The target was the tyrosine recombinase XerC from Weissella, one of a family of enzymes that cut and rejoin DNA at specific sites.

Target sequence, possibly a single domain: MFDYIERFLDYLKVERQYSDDTQRAYKSDIYEFVQFLGETNDQDETVDLTAVTALDVRVFLSHLYERGDSTRTIARKVSSLRSFYEFLERNDAIDHNPFEGVQLKKRGNICHAIL

The site was largely helical, with nonpolar side chains lying among charged ones, and the binder was a nanobody.

Starting sequence: EVQLLESGGGLVQAGDSLRLSCAASGRTDSIKIMGWFRQAPGKEREFVAAIVLSFDITYYADSVKGRFTISRDNAKNTVYLQMNSLKPEDTAIYYCAARRNYLGLDGDLAERWNYWGQGTQVTVSS

Structure prediction before any mutation:
Amino acid sequence: MFDYIERFLDYLKVERQYSDDTQRAYKSDIYEFVQFLGETNDQDETVDLTAVTALDVRVFLSHLYERGDSTRTIARKVSSLRSFYEFLERNDAIDHNPFEGVQLKKRGNICHAIL
Amino acid sequence: EVQLLESGGGLVQAGDSLRLSCAASGRTDSIKIMGWFRQAPGKEREFVAAIVLSFDITYYADSVKGRFTISRDNAKNTVYLQMNSLKPEDTAIYYCAARRNYLGLDGDLAERWNYWGQGTQVTVSS
């Protein structure tokens, strides 16, 4: 699990040649998601990111909206996490990207995960 | 520490309705999700329904979708399971459960649930 995050960040650095700042933003978005999903806060035990479902994603997006994140900010975080999960899917860590079906509709002031 | 207390079980006939209640007490501020599992004789415990407390997001096992409704009363730290159109196959011990995390909501593995009630019997006769 930590290995997948580090492998993804290495992929961004080596294969995509992203800046340090860009890599740091991706890492921050992934760790924010991990922190939201889990309550195992006193151990090095991590949330199993390969067990994430589309419903987990919907609940996370609801959290970001309730916290007051802008539609633009939520969209950026979804893009980061979708890229991470595409990497996991390409490397056969998961069968299905839980962010694949996410659509952020700007109708009114509410972002919706369409599942 | 969290304690969960179920009530409302009983014997009913097929087609009847029944409402279960689960009152949570103790250190309830850490609870993210409350829900229901059931276990029929000779079968494994299976997920029934859950509600994500902060967002009122509900989800259901396919076998009860459209017949059962989970809801809550914030003022009483209580969740309810309204069971309509009951069938003999709904006969089981119904357990209230609570989780402190969000991971794997759709899969609802029993080991992900931190707190359990003692169960209430629901029997549906034909």

In the starting design, the binder's CDR2 loop laid Val52, Phe55, Ile57 and Tyr59 along the target helix that ran from Leu55 through Val59 to Glu66. In CDR3, Tyr102 met target Phe36, Leu37 and Val59, while the backbone of Gly104 and Leu105 hydrogen-bonded to target Asp56. Numbering was sequential along each chain and followed no antibody scheme. All structures and binding changes were computed predictions, not measurements. Each variant was compared with the parent sequence, the best design up to that point.

The substitution I57E had a large loss as its predicted consequence for complex formation. Binder Ile57 had rested against target Arg58 and Val59, and with glutamate there the nanobody could not be placed reliably. A carboxylate might in principle pair with the arginine, but the cost of stripping water from a charge beside Val59 probably prevailed.

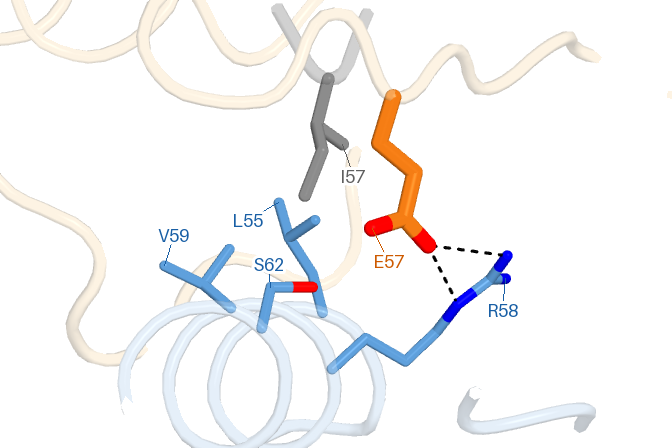
The I57E substitution, with the old side chain in gray, the new one in orange, and target Leu55, Arg58, Val59 and Ser62 in blue. Throughout, dashed lines are the polar contacts of just the one model drawn; only those that persist from model to model count as bonds in the text.

Once I57A+L105Y was introduced, the modelled interaction weakened sharply, and no dependable binding geometry emerged. Alanine offered less surface to target Arg58 and Val59, while tyrosine brought a large ring where binder Leu105 had fitted against target Leu55, Asp56 and Val59. Either a gap or crowding could have been responsible.

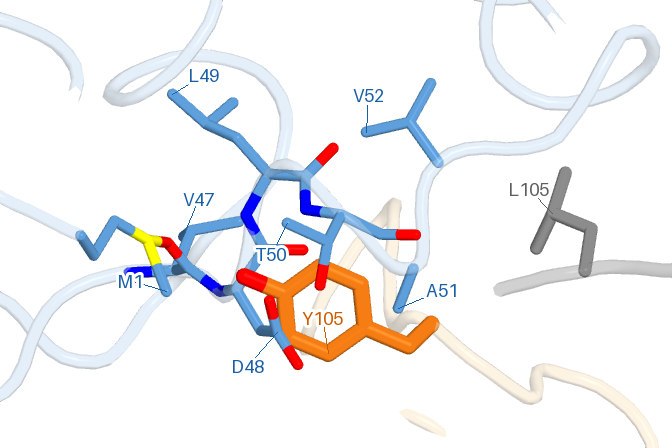
L105Y, with the variant laid onto the earlier design's pose and target residues including Val47, Asp48, Ala51 and Val52.

With K32S+L103I in place, the parent sequence was expected to be much the better binder. Binder Lys32 had only grazed target Glu39, whereas Leu103 had lain against target Val47, Asp48, Ala51 and Val52. The variant's position on the target was uncertain. Isoleucine branches close to the backbone and may have strained the loop, but its effect could not be separated from removal of the lysine.

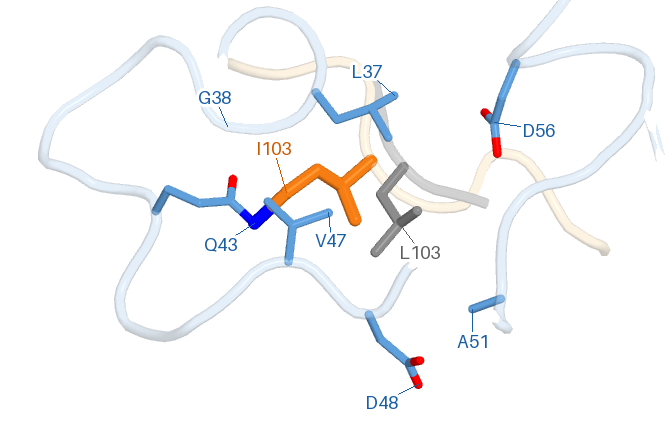
L103I, shown with target residues including Val47, Asp48, Ala51 and Asp56.

It seemed that F55H+I57L left predicted affinity far lower. Binder Phe55 had spanned target Val59, Ser62, His63 and Glu66, with Ile57 alongside, and the variant yielded no trustworthy complex. Although both substitutions looked modest, a smaller, more polar ring and a differently branched neighbour may have matched the helix poorly.

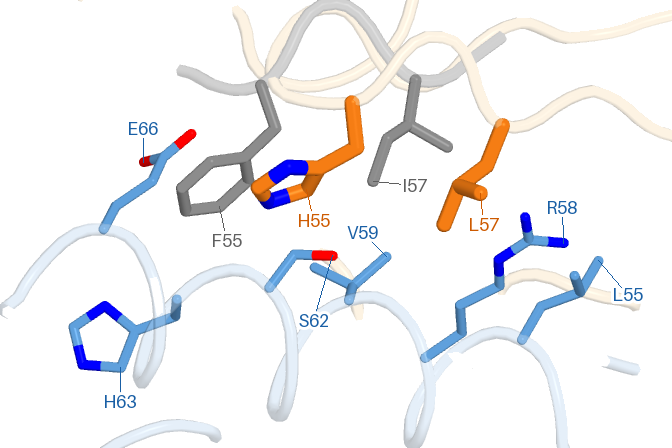
F55H+I57L beside target Leu55, Arg58, Val59, Ser62, His63 and Glu66.

The S54R+F55Y variant was set against the parent sequence, and its computed binding proved superior. Binder Ser54 had made no lasting contact, but Arg54 lay against target Glu66 and formed a salt bridge with it. Tyr55 retained the contacts of the phenylalanine. The new charge pair was a plausible source of the gain, though neither substitution was tested alone. Both were carried forward.

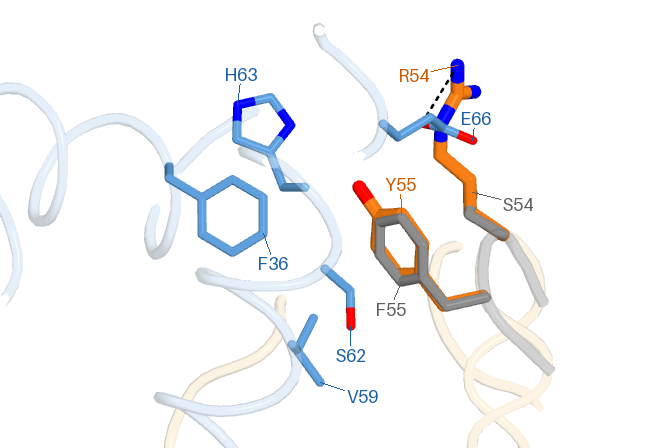
S54R+F55Y with target Phe36, Val59, Ser62, His63 and Glu66.

For Y55L, the predicted consequence was a loss of binding. Leucine touched the same target residues as tyrosine, yet binder Arg54 no longer leaned on target Glu66, nor binder Ile57 on target Arg58. The broad ring apparently helped to seat its neighbours.

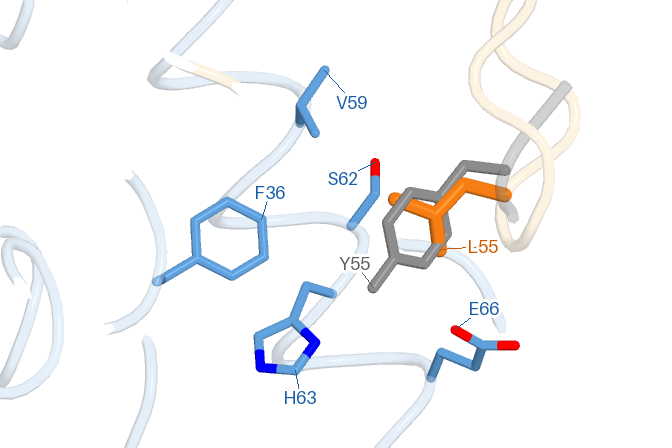
Y55L with target Phe36, Val59, Ser62, His63 and Glu66.

After V52F+R54I was introduced, the computed interaction became far weaker, with no well-defined placement. Isoleucine could not preserve the salt bridge to target Glu66, and phenylalanine may have been too bulky where binder Val52 had met target Val59. Their separate contributions remained unknown.

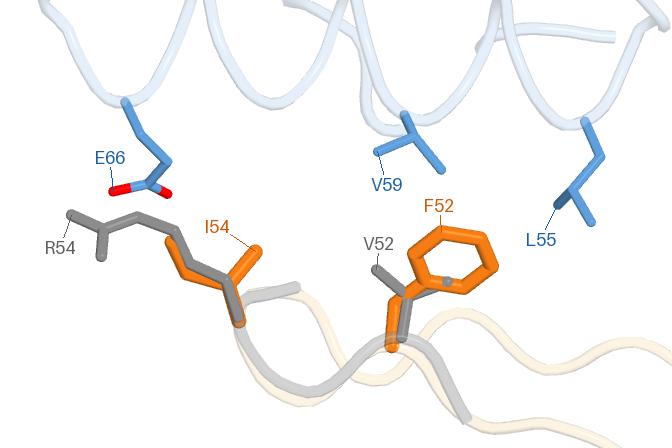
V52F+R54I near target Leu55, Val59 and Glu66.

With N101S made, the parent sequence was roughly matched in predicted binding and was retained. Both asparagine and serine merely brushed target Leu37, so little appeared to be at stake in that contact.

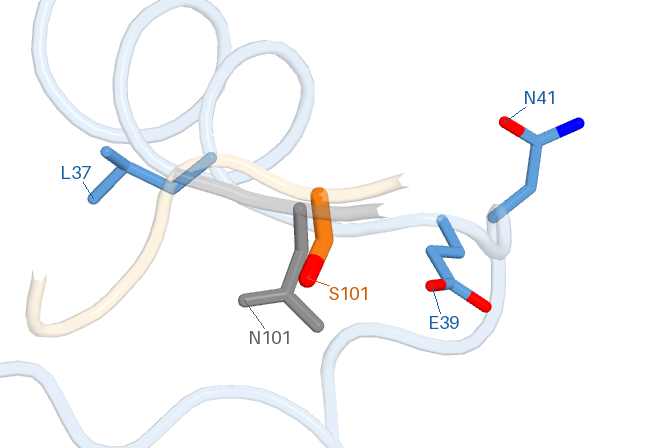
N101S with target Leu37, Glu39 and Asn41.

Y55S appeared to leave modelled affinity much lower, and the complex could no longer be predicted with assurance. Serine kept a hydroxyl but lacked the ring that had covered the target helix from Val59 to Glu66. Together with the milder loss for leucine, this suggested that the position needed a broad packing surface.

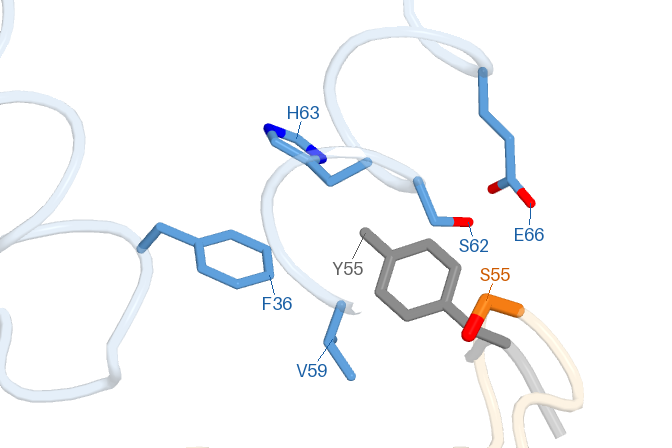
Y55S with target Phe36, Val59, Ser62, His63 and Glu66.

Compared with the parent sequence, the L103G variant showed superior predicted binding. The leucine's contacts with target Asp48, Ala51 and Val52 gave way to a hydrogen bond from the Gly103 backbone to target Asp56. Binder Tyr55 also gained a hydrogen bond to target Glu66, and binder Tyr102 settled against target Leu37, although binder Asp106 lost contact with target Thr53. Glycine permits backbone conformations that other residues disfavor, and this freedom probably let the loop fit more closely. The substitution was kept.

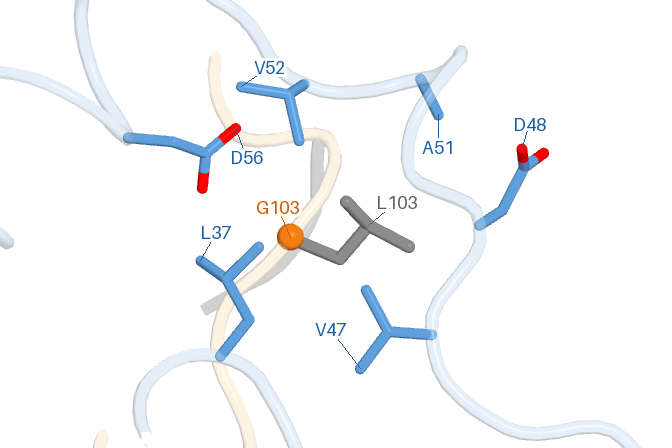
L103G with target Leu37, Val47, Asp48, Ala51, Val52 and Asp56.

The computed consequence of I57N+Y102D was a severe loss of binding, without a credible arrangement of the two proteins. Binder Ile57 had covered target Arg58 and Val59, and binder Tyr102 had covered target Phe36, Leu37 and Val59. Small polar replacements presumably suited this largely nonpolar surface badly, though neither could be blamed alone.

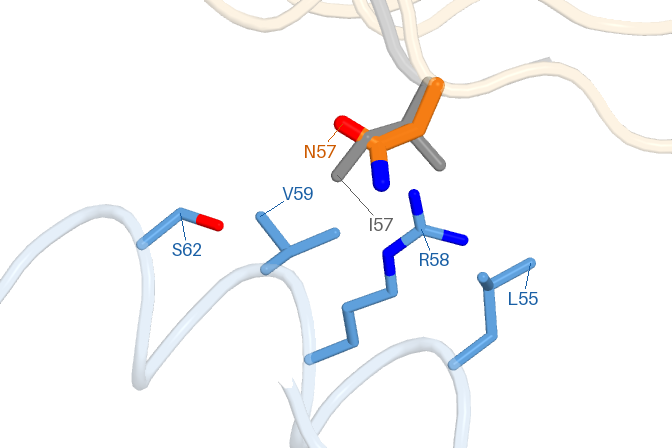
I57N, with the variant laid onto the earlier design's pose beside target Leu55, Arg58, Val59 and Ser62.

Once N101Y was introduced, the predicted strength of the interaction persisted essentially unaltered. Binder Asn101 by now rested on target Gly38, and tyrosine did the same. Contact between binder Asp106 and target Thr53 returned without evident benefit, and the substitution was not adopted.

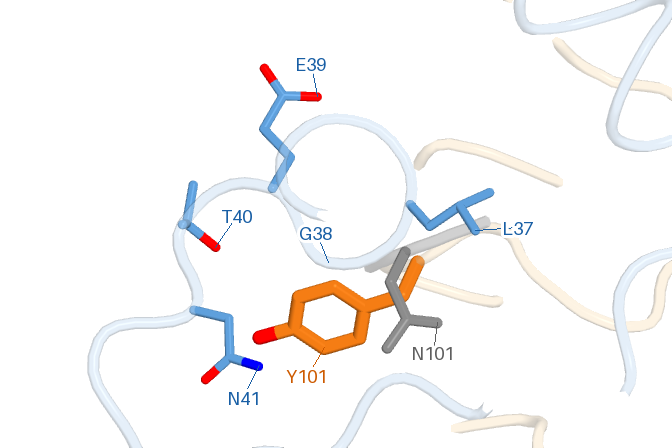
N101Y alongside target Leu37, Gly38, Glu39, Thr40 and Asn41.

With L105V in place, the parent sequence was predicted to be by far the better binder. Binder Leu105 had nestled against target Leu55 and Asp56, its backbone hydrogen-bonding to Thr53 and Asp56, whereas valine scarcely reached target Ala51 and Asp56. The nanobody shifted: its Tyr102 lost both packing and a backbone hydrogen bond with target Leu37, and its Gly103 lost the bond to Asp56. A new salt bridge between binder Arg112 and target Glu45 did not compensate. The longer reach of leucine seemed to hold the loop in register.

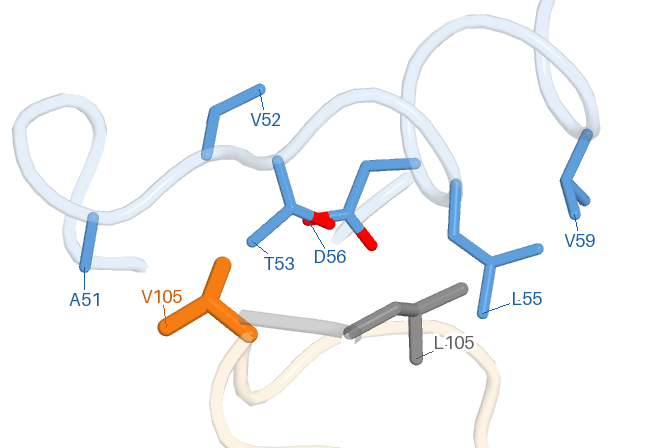
L105V with target Ala51, Val52, Thr53, Leu55, Asp56 and Val59.

N101S, now made in the parent sequence containing Gly103, seemed to leave predicted affinity higher and was carried forward. Serine lay against target Gly38 just as asparagine had, so the contacts did not explain the gain. Since the same substitution had been neutral with Leu103, its value apparently depended on the surrounding loop.

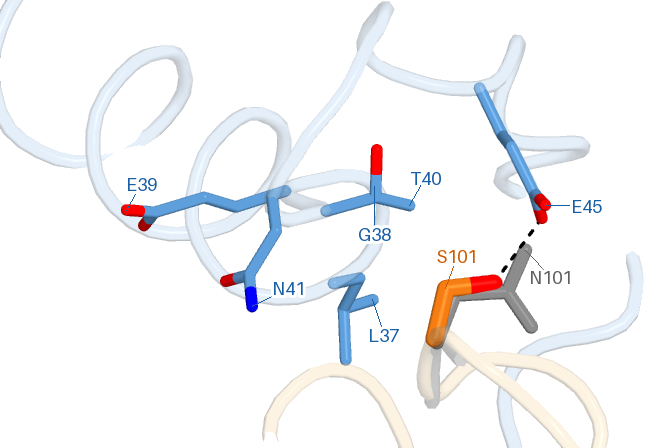
N101S with target Leu37, Gly38, Glu39, Thr40, Asn41 and Glu45.

When the S30Y+Y102G variant was set against the parent sequence, its modelled binding was greatly inferior and its orientation unresolved. Binder Ser30 had had no consistent partner, while Tyr102 had engaged target Phe36, Leu37 and Val59. Removal of that ring, perhaps also loosening the backbone bond to Leu37, was the likelier cause, but no variant isolated it.

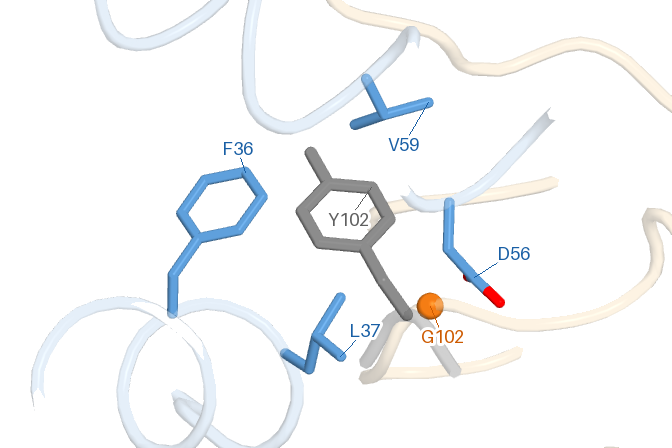
Y102G, with the variant laid onto the earlier design's pose near target Phe36, Leu37, Asp56 and Val59.

The best design overall carried S54R+F55Y+N101S+L103G. It was predicted to bind far better than the starting nanobody, and its interface was modelled with confidence.

Final sequence: EVQLLESGGGLVQAGDSLRLSCAASGRTDSIKIMGWFRQAPGKEREFVAAIVLRYDITYYADSVKGRFTISRDNAKNTVYLQMNSLKPEDTAIYYCAARRSYGGLDGDLAERWNYWGQGTQVTVSS

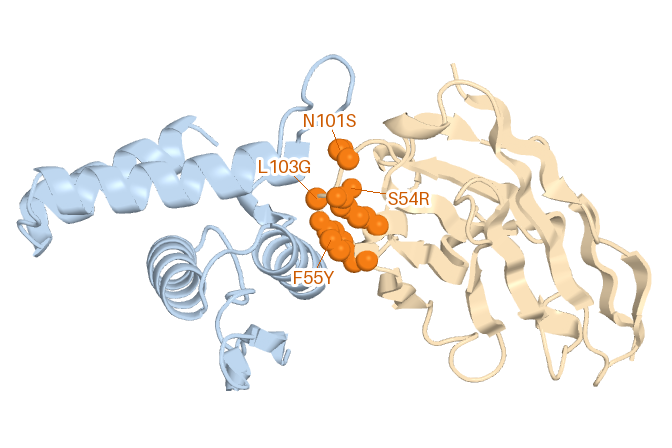
The whole final complex, with the target in pale blue, the binder in pale orange and the side chains that differ from the start as orange spheres.

Taken together, the predictions favored a binder that surrounded target Val59 with well-fitted hydrophobic side chains: valine at binder position 52, isoleucine at 57 and aromatic rings at 55 and 102, with Tyr59 covering target Leu55. At the edge of this patch, they favored Arg54, introduced together with Tyr55, opposite target Glu66. In CDR3 they favored leucine at 105, a backbone from 103 to 105 that could hydrogen-bond to target Asp56, glycine at 103 and, in that setting, serine at 101.

The clearest things to avoid were a negative charge at binder position 57, loss of the ring at 55 and shortening of Leu105 to valine. On the weaker evidence of paired substitutions, the predictions also disfavored extra bulk at 52, loss of the charge at 54, other replacements of Ile57 and removal of the ring at 102.